# Nanobody substitutions against pertussis toxin subunit 5

The target is pertussis toxin subunit 5 from Bordetella pertussis.

Target sequence: GLPTHLYKNFTVQELALKLKGKNQEFCLTAFMSGRSLVRACLSDAGHEHDTWFDTMLGFAISAYALKSRIALTVEDSPYPGTPGDLLELQICPLNGYCE

Starting nanobody, numbered sequentially like the target: EVQLVESGGGLVQPGGSLRLSCAASGRISSIIMMAWYRQAPGKGRELVAGIFRNGNTNYADSVKGRFTISRDNAKNTLYLQMNSLRPEDTAVYYCAALTLDSPGLRSDGVIGPDYWGQGTLVTVSS

Folding the sequences together gives this model.
Amino acid sequence: GLPTHLYKNFTVQELALKLKGKNQEFCLTAFMSGRSLVRACLSDAGHEHDTWFDTMLGFAISAYALKSRIALTVEDSPYPGTPGDLLELQICPLNGYCE
Amino acid sequence: EVQLVESGGGLVQPGGSLRLSCAASGRISSIIMMAWYRQAPGKGRELVAGIFRNGNTNYADSVKGRFTISRDNAKNTLYLQMNSLRPEDTAVYYCAALTLDSPGLRSDGVIGPDYWGQGTLVTVSS
Repeated sequence: GLPTHLYKNFTVQELALKLKGKNQEFCLTAFMSGRSLVRACLSDAGHEHDTWFDTMLGFAISAYALKSRIALTVEDSPYPGTPGDLLELQICPLNGYCE
Repeated sequence: EVQLVESGGGLVQPGGSLRLSCAASGRISSIIMMAWYRQAPGKGRELVAGIFRNGNTNYADSVKGRFTISRDNAKNTLYLQMNSLRPEDTAVYYCAALTLDSPGLRSDGVIGPDYWGQGTLVTVSS
């Protein structure tokens, strides 16, 4: 598979949901002081019959609203200039850090 | 299509102050972060300070306590107050904006600004 990258202890600064054609897509932009900005997206394409998209969006909304630190795993995009895929999202401990 | 125009650069002695301004126009509703970057001769551009539309700010360690980023949303103008200036702060300072649908994304998810101003020169010299 494509390379994956783990970014720990970032905070979600922007979260957006939109249609791309007939599919829903959400993207998050996250930041950690002293580090780069990271953006990753998840499409509901291929998830028409499961709850994965809705579950991940719920995690993202919760992290954004609570201003929680997160860890996120991003799989490389095969297409230049396009966002990587959000594979995993962890909300870090309250008032704490992801290990 | 966002236009960014910087002003306020100049020559200043060590220990002095300058205030940079950046006027934003065009499709500004898509901007999620504005930032100041700088580029010293022979070096790459580096982030100096950023401000997200939710008000969160960030600073390079080298400028913390000396520089303050702020934004006037009514005027769509970004500011950088630079105090206690040092010779190593000498650089061309660029206003930059990151938008929601950025095309400048790296494959690993790392992202930088989509729009850049022309730059304003700051020289700190005795």

All structures and binding effects here are computed predictions, and none has been measured.

## CDR1 and CDR2 near target E14

Round 1 tries I32N in CDR1, where the isoleucine rests against target E14 and T29. The substitution is predicted to weaken binding slightly, so the starting design remains the template, meaning the best design so far. The variant cannot be placed reliably, but losing nonpolar packing is a plausible cost.

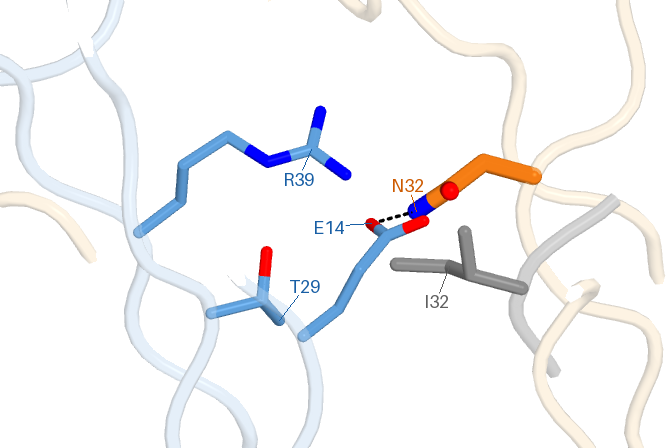
I32N beside target E14, T29 and R39, with the old side chain gray, the new one orange and target residues blue. Here and below, any dashes link polar atoms that lie close in one sampled model; the text follows the consensus of the predictions, so the two can differ.

Round 2 combines R53Y/N56T/P103T. In CDR2, R53 forms a salt bridge with target E14 and N56 grazes target Q13, while P103 in CDR3 brushes target G81. Together they are predicted to diminish binding and are dropped. The resulting pose is uncertain. Losing the salt bridge is a reasonable suspect, though its effect is not isolated.

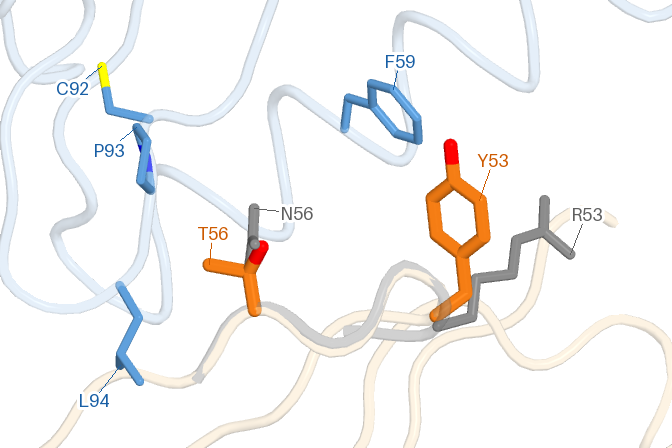
N56T and R53Y with target F59, C92, P93 and L94, the old binder laid onto the new pose.

## CDR3 along target Y7 and the L37 strand

Round 3 makes I111L. The isoleucine pairs backbone to backbone with target L37 and lies against target L37 and R39. Leucine is predicted to weaken binding, and the template stands. No dependable complex emerges; perhaps this version of the loop needs a beta-branched residue to stay extended.

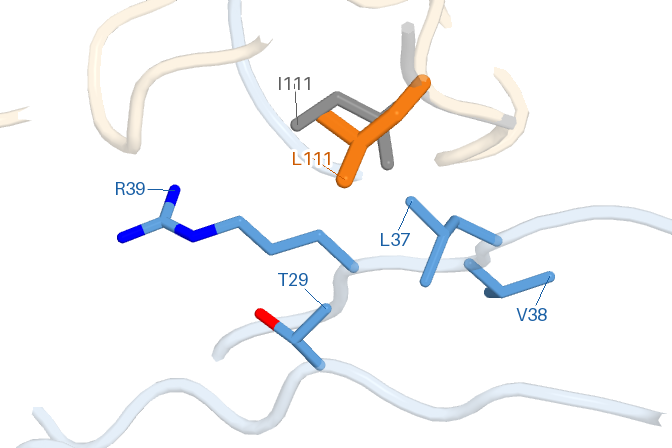
I111L with target T29, L37, V38 and R39.

In round 4, D108G replaces an aspartate that touches target H5 and hydrogen-bonds through its backbone to target Y7. This is predicted to diminish binding, so D108 stays. The new contacts are unclear, but glycine may leave the backbone too flexible to hold that bond.

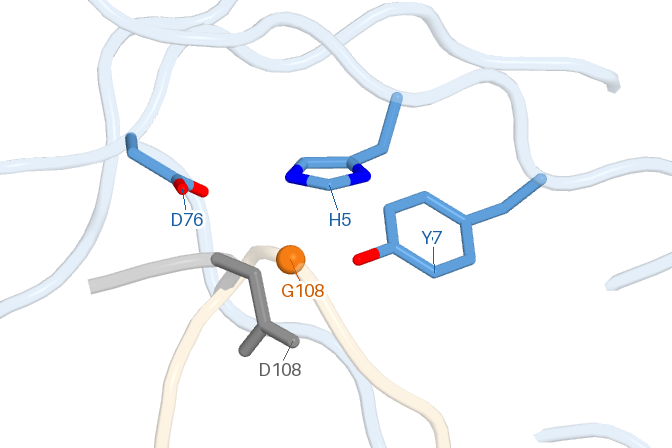
D108G with target H5, Y7 and D76.

Round 5 pairs V110I/D114A. V110 only skims target Y7, S36, L37 and V38, and D114 has no steady partner. The pair is predicted to strengthen binding and becomes the template. I110 now packs against target Y7, while A114 remains out of contact. Binder M33 moves from target L37 to F31, and binder L100 trades its backbone bond to target R39 for packing. The extra carbon at 110 may improve the fit, although D114A could contribute indirectly.

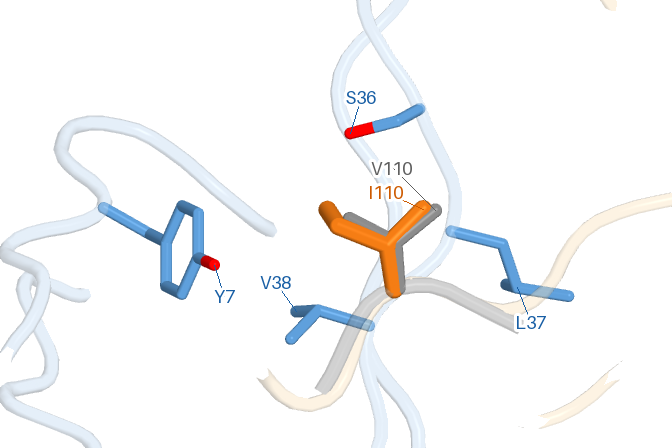
V110I with target Y7, S36, L37 and V38.

Round 6 tests L98F/G104R, where L98 sits against target L37 and G104 makes no lasting contact. The combination is predicted to weaken binding and is set aside. F98 still meets target L37, R104 finds no partner, and binder F52 shifts from target F31 to T29. The bulky ring may be displacing its neighbors, but the two effects cannot be separated.

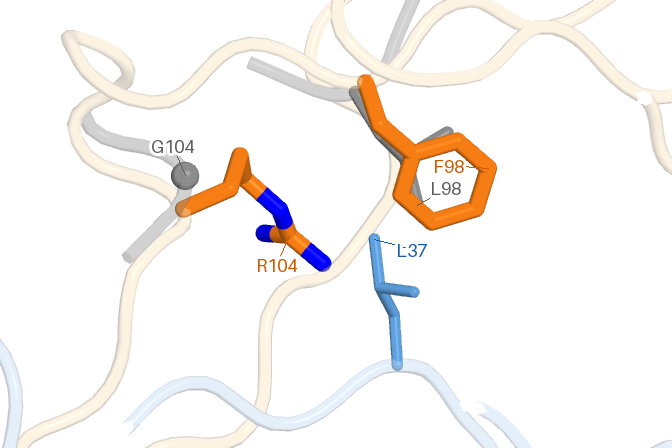
L98F and G104R with target L37.

Round 7 brings G104R/I110L/G112Y. Neither glycine has a steady contact, and I110 leans on target Y7. This set is predicted to boost binding and is carried forward. The pose shifts: R104 forms a salt bridge with target D76, Y112 meets target S36, and L110 spreads across target Y7, F10 and R35 through V38. Binder I111 gains a backbone bond to target S36, while binder L105 leaves target G81 through P83. Charge pairing and broader packing probably outweigh that loss. Since R104 was unpaired in round 6, its role seems to depend on the surrounding loop.

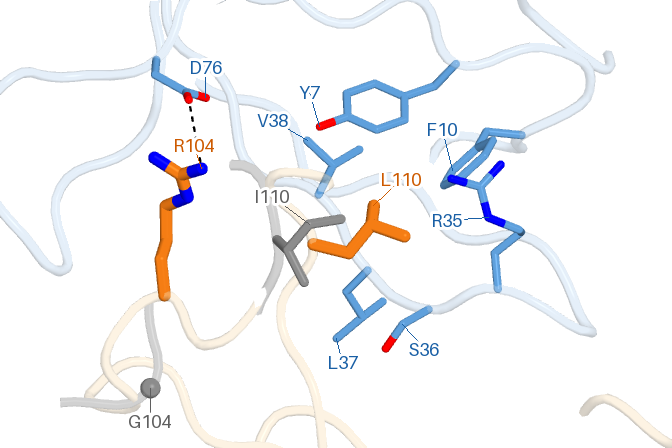
I110L and G104R with target Y7, F10, R35, S36, L37, V38 and D76.

Round 8 makes L98V, shortening a side chain that touches target L37. Valine is predicted to strengthen binding and joins the template. It keeps that contact, while binder L100 loses its packing against target R39. The contacts do not explain the gain, though a smaller residue may let the loop settle, which would also fit round 6.

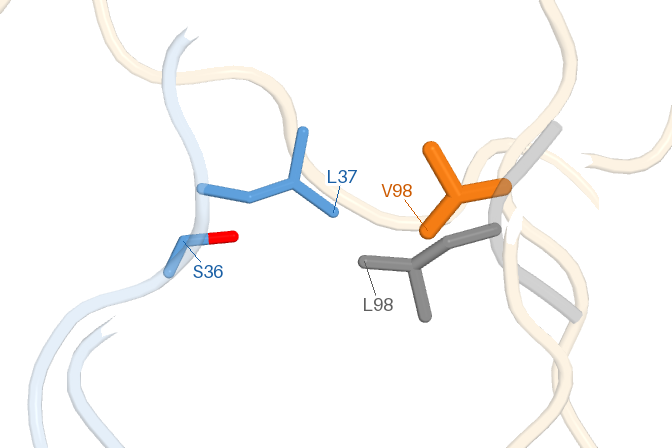
L98V with target S36 and L37.

## CDR3 near target H5 and CDR2 near target F31

Round 9 tries S107H at a serine in glancing contact with target H5. Predicted binding is essentially unchanged, and the template keeps serine. Histidine is just as peripheral. Elsewhere, gains including a salt bridge from binder D108 to target R35 may be offset by lost packing between binder I111 and target L37.

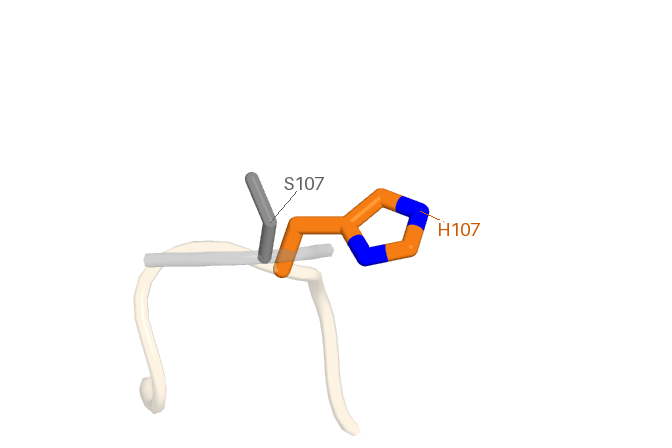
S107H, with no target residue close enough to draw.

Round 10 combines N58S/L100Y/Y112W. N58 hydrogen-bonds to target Q13 and touches target F31, L100 grazes target R39 and G81, and Y112 rests on target S36. The trio is predicted to diminish binding and is discarded. Y100 bonds to target E14 and packs against target R39, and W112 and S58 retain their predecessors' packing. However, binder positions 56 and 58 both lose hydrogen bonds to target Q13, so a loosened CDR2 may cost more than Y100 adds.

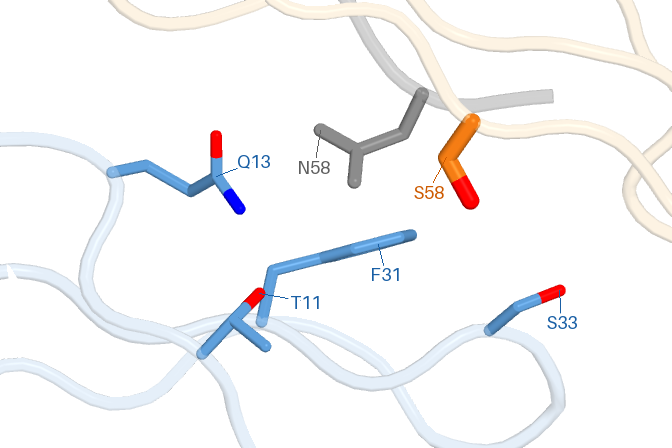
N58S with target T11, Q13, F31 and S33.

In round 11, R106S replaces an arginine with no stable target contact. The substitution is predicted to boost binding and enters the template. Serine only brushes target H5, but binder P103 now packs against target P80, and binder R104 bonds to the backbones of target Y79 and P80. The benefit looks indirect, perhaps from better seating of the neighboring segment.

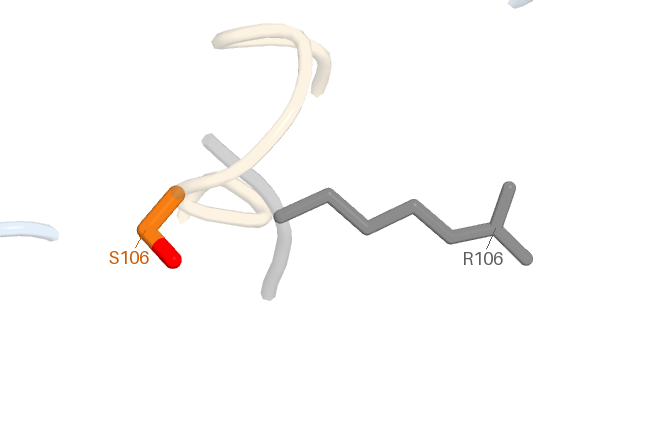
R106S, the old binder laid onto the new pose, with no target residue close enough to draw.

Round 12 tests N58L/D108Y/G109E. N58 touches target F31, while D108 and G109 both make backbone hydrogen bonds to target Y7. These substitutions are predicted to weaken binding sharply, and none is kept. With no trustworthy pose, the cause is open, though larger side chains at 108 and 109 could distort that backbone.

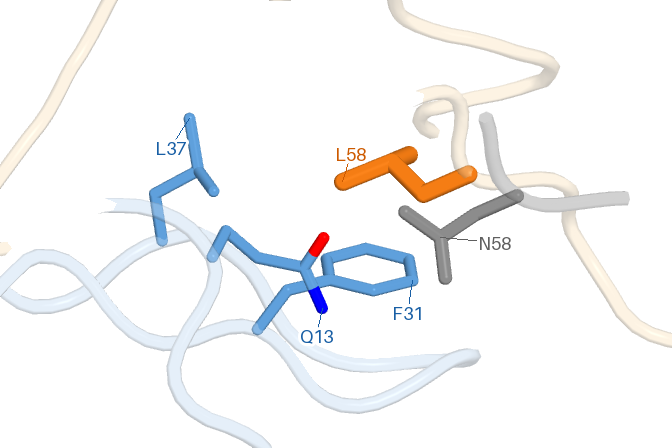
N58L with target Q13, F31 and L37.

## CDR3 between target Y7 and S36

Round 13 makes Y112S, where the tyrosine lies against target S36. It is predicted to diminish binding greatly, so Y112 stays. Serine has no steady contact, and despite some new contacts elsewhere, binder P103 and R104 lose packing against target P80 and D76, respectively. The ring may both cover the target strand and brace the loop.

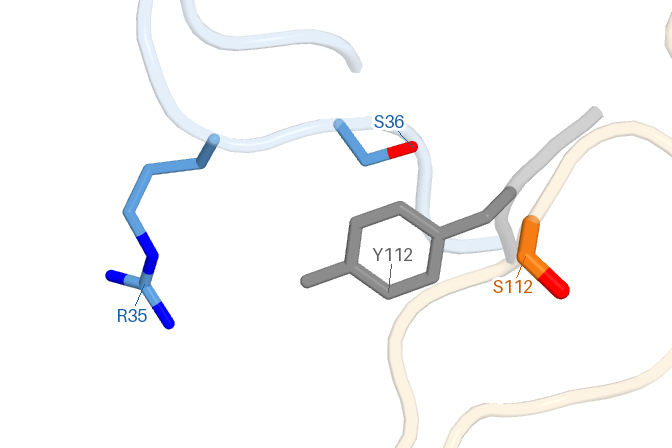
Y112S with target R35 and S36.

Round 14 tries G109T at the glycine whose backbone bonds to target Y7. Threonine is predicted to weaken binding severely, leaving the template unchanged. No convincing bound arrangement appears. As round 12 also suggests, this position may lack room for a side chain or need backbone angles that favor glycine.

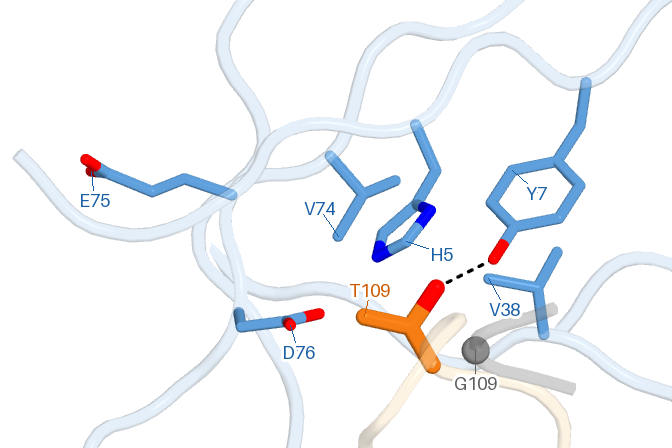
G109T with target H5, Y7, V38, V74, E75 and D76.

Round 15 revisits I111L. The isoleucine now makes backbone bonds to target S36 and L37 and packs against target L37 and R39. Predicted binding stays about level, and I111 is retained. Leucine preserves all those contacts. Compared with round 3, the remodeled loop may have enough support to tolerate either shape.

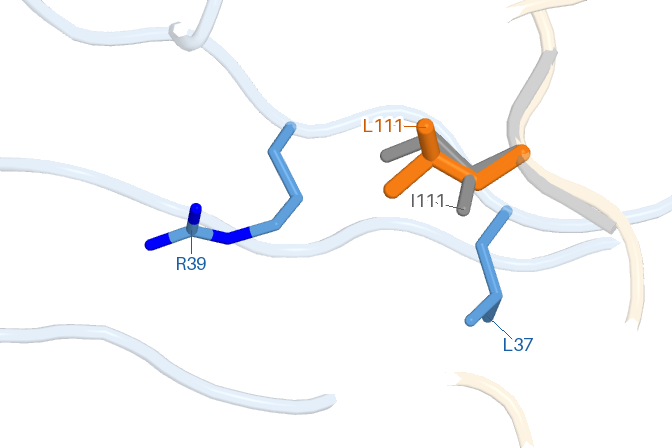
I111L with target L37 and R39.

Round 16 pairs S106L/L110H. S106 lightly touches target H5, while L110 nestles against target Y7, F10, R35 and S36. The pair is predicted to diminish binding drastically and is not adopted. Its placement is unresolved. A polar ring probably suits the partly aromatic patch poorly, but S106L may share the blame.

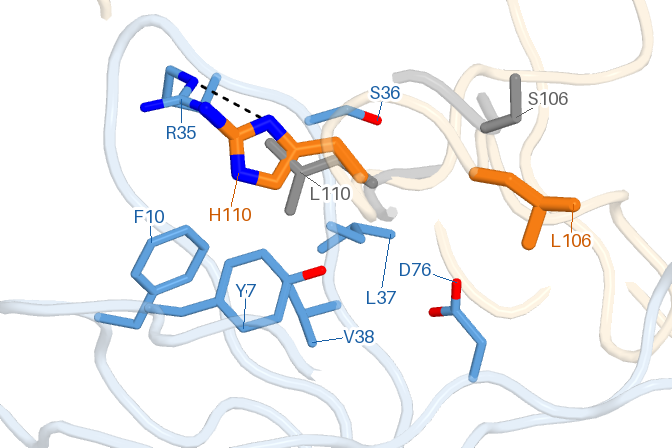
L110H and S106L with target Y7, F10, R35, S36, L37, V38 and D76.

## The whole interface

The best design is the round 11 template, carrying L98V/G104R/R106S/V110L/G112Y/D114A. These substitutions are predicted to strengthen binding greatly over the start, with a confidently modeled interface.

Final sequence: EVQLVESGGGLVQPGGSLRLSCAASGRISSIIMMAWYRQAPGKGRELVAGIFRNGNTNYADSVKGRFTISRDNAKNTLYLQMNSLRPEDTAVYYCAAVTLDSPRLSSDGLIYPAYWGQGTLVTVSS

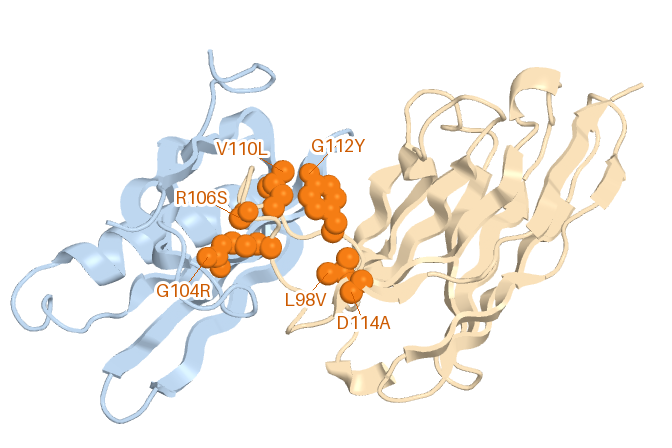
The final complex, with the target pale blue, the binder pale orange and side chains that differ from the start as orange spheres.

The predictions favor a CDR3 held by backbone hydrogen bonds, from binder D108 and G109 to target Y7 and from binder I111 to target S36 and L37. Around these, they favor compact valine at binder position 98, an aliphatic residue such as leucine at 110, and tyrosine at 112. Position 111 accepts leucine only in the remodeled loop. Binder R104 complements target D76, and serine is preferred to arginine at binder position 106.

In CDR2, the favored design keeps aromatic F52 against target Q13, F31 and L37, positive R53 paired with target E14, and asparagines around target Q13.

The predictions argue against a side chain at binder position 109, glycine at 108, serine at 112 and, mildly, asparagine at 32. Bulk at 98, a polar ring at 110 and replacing R53 or N58 also look unfavorable, though that evidence comes only from combined substitutions.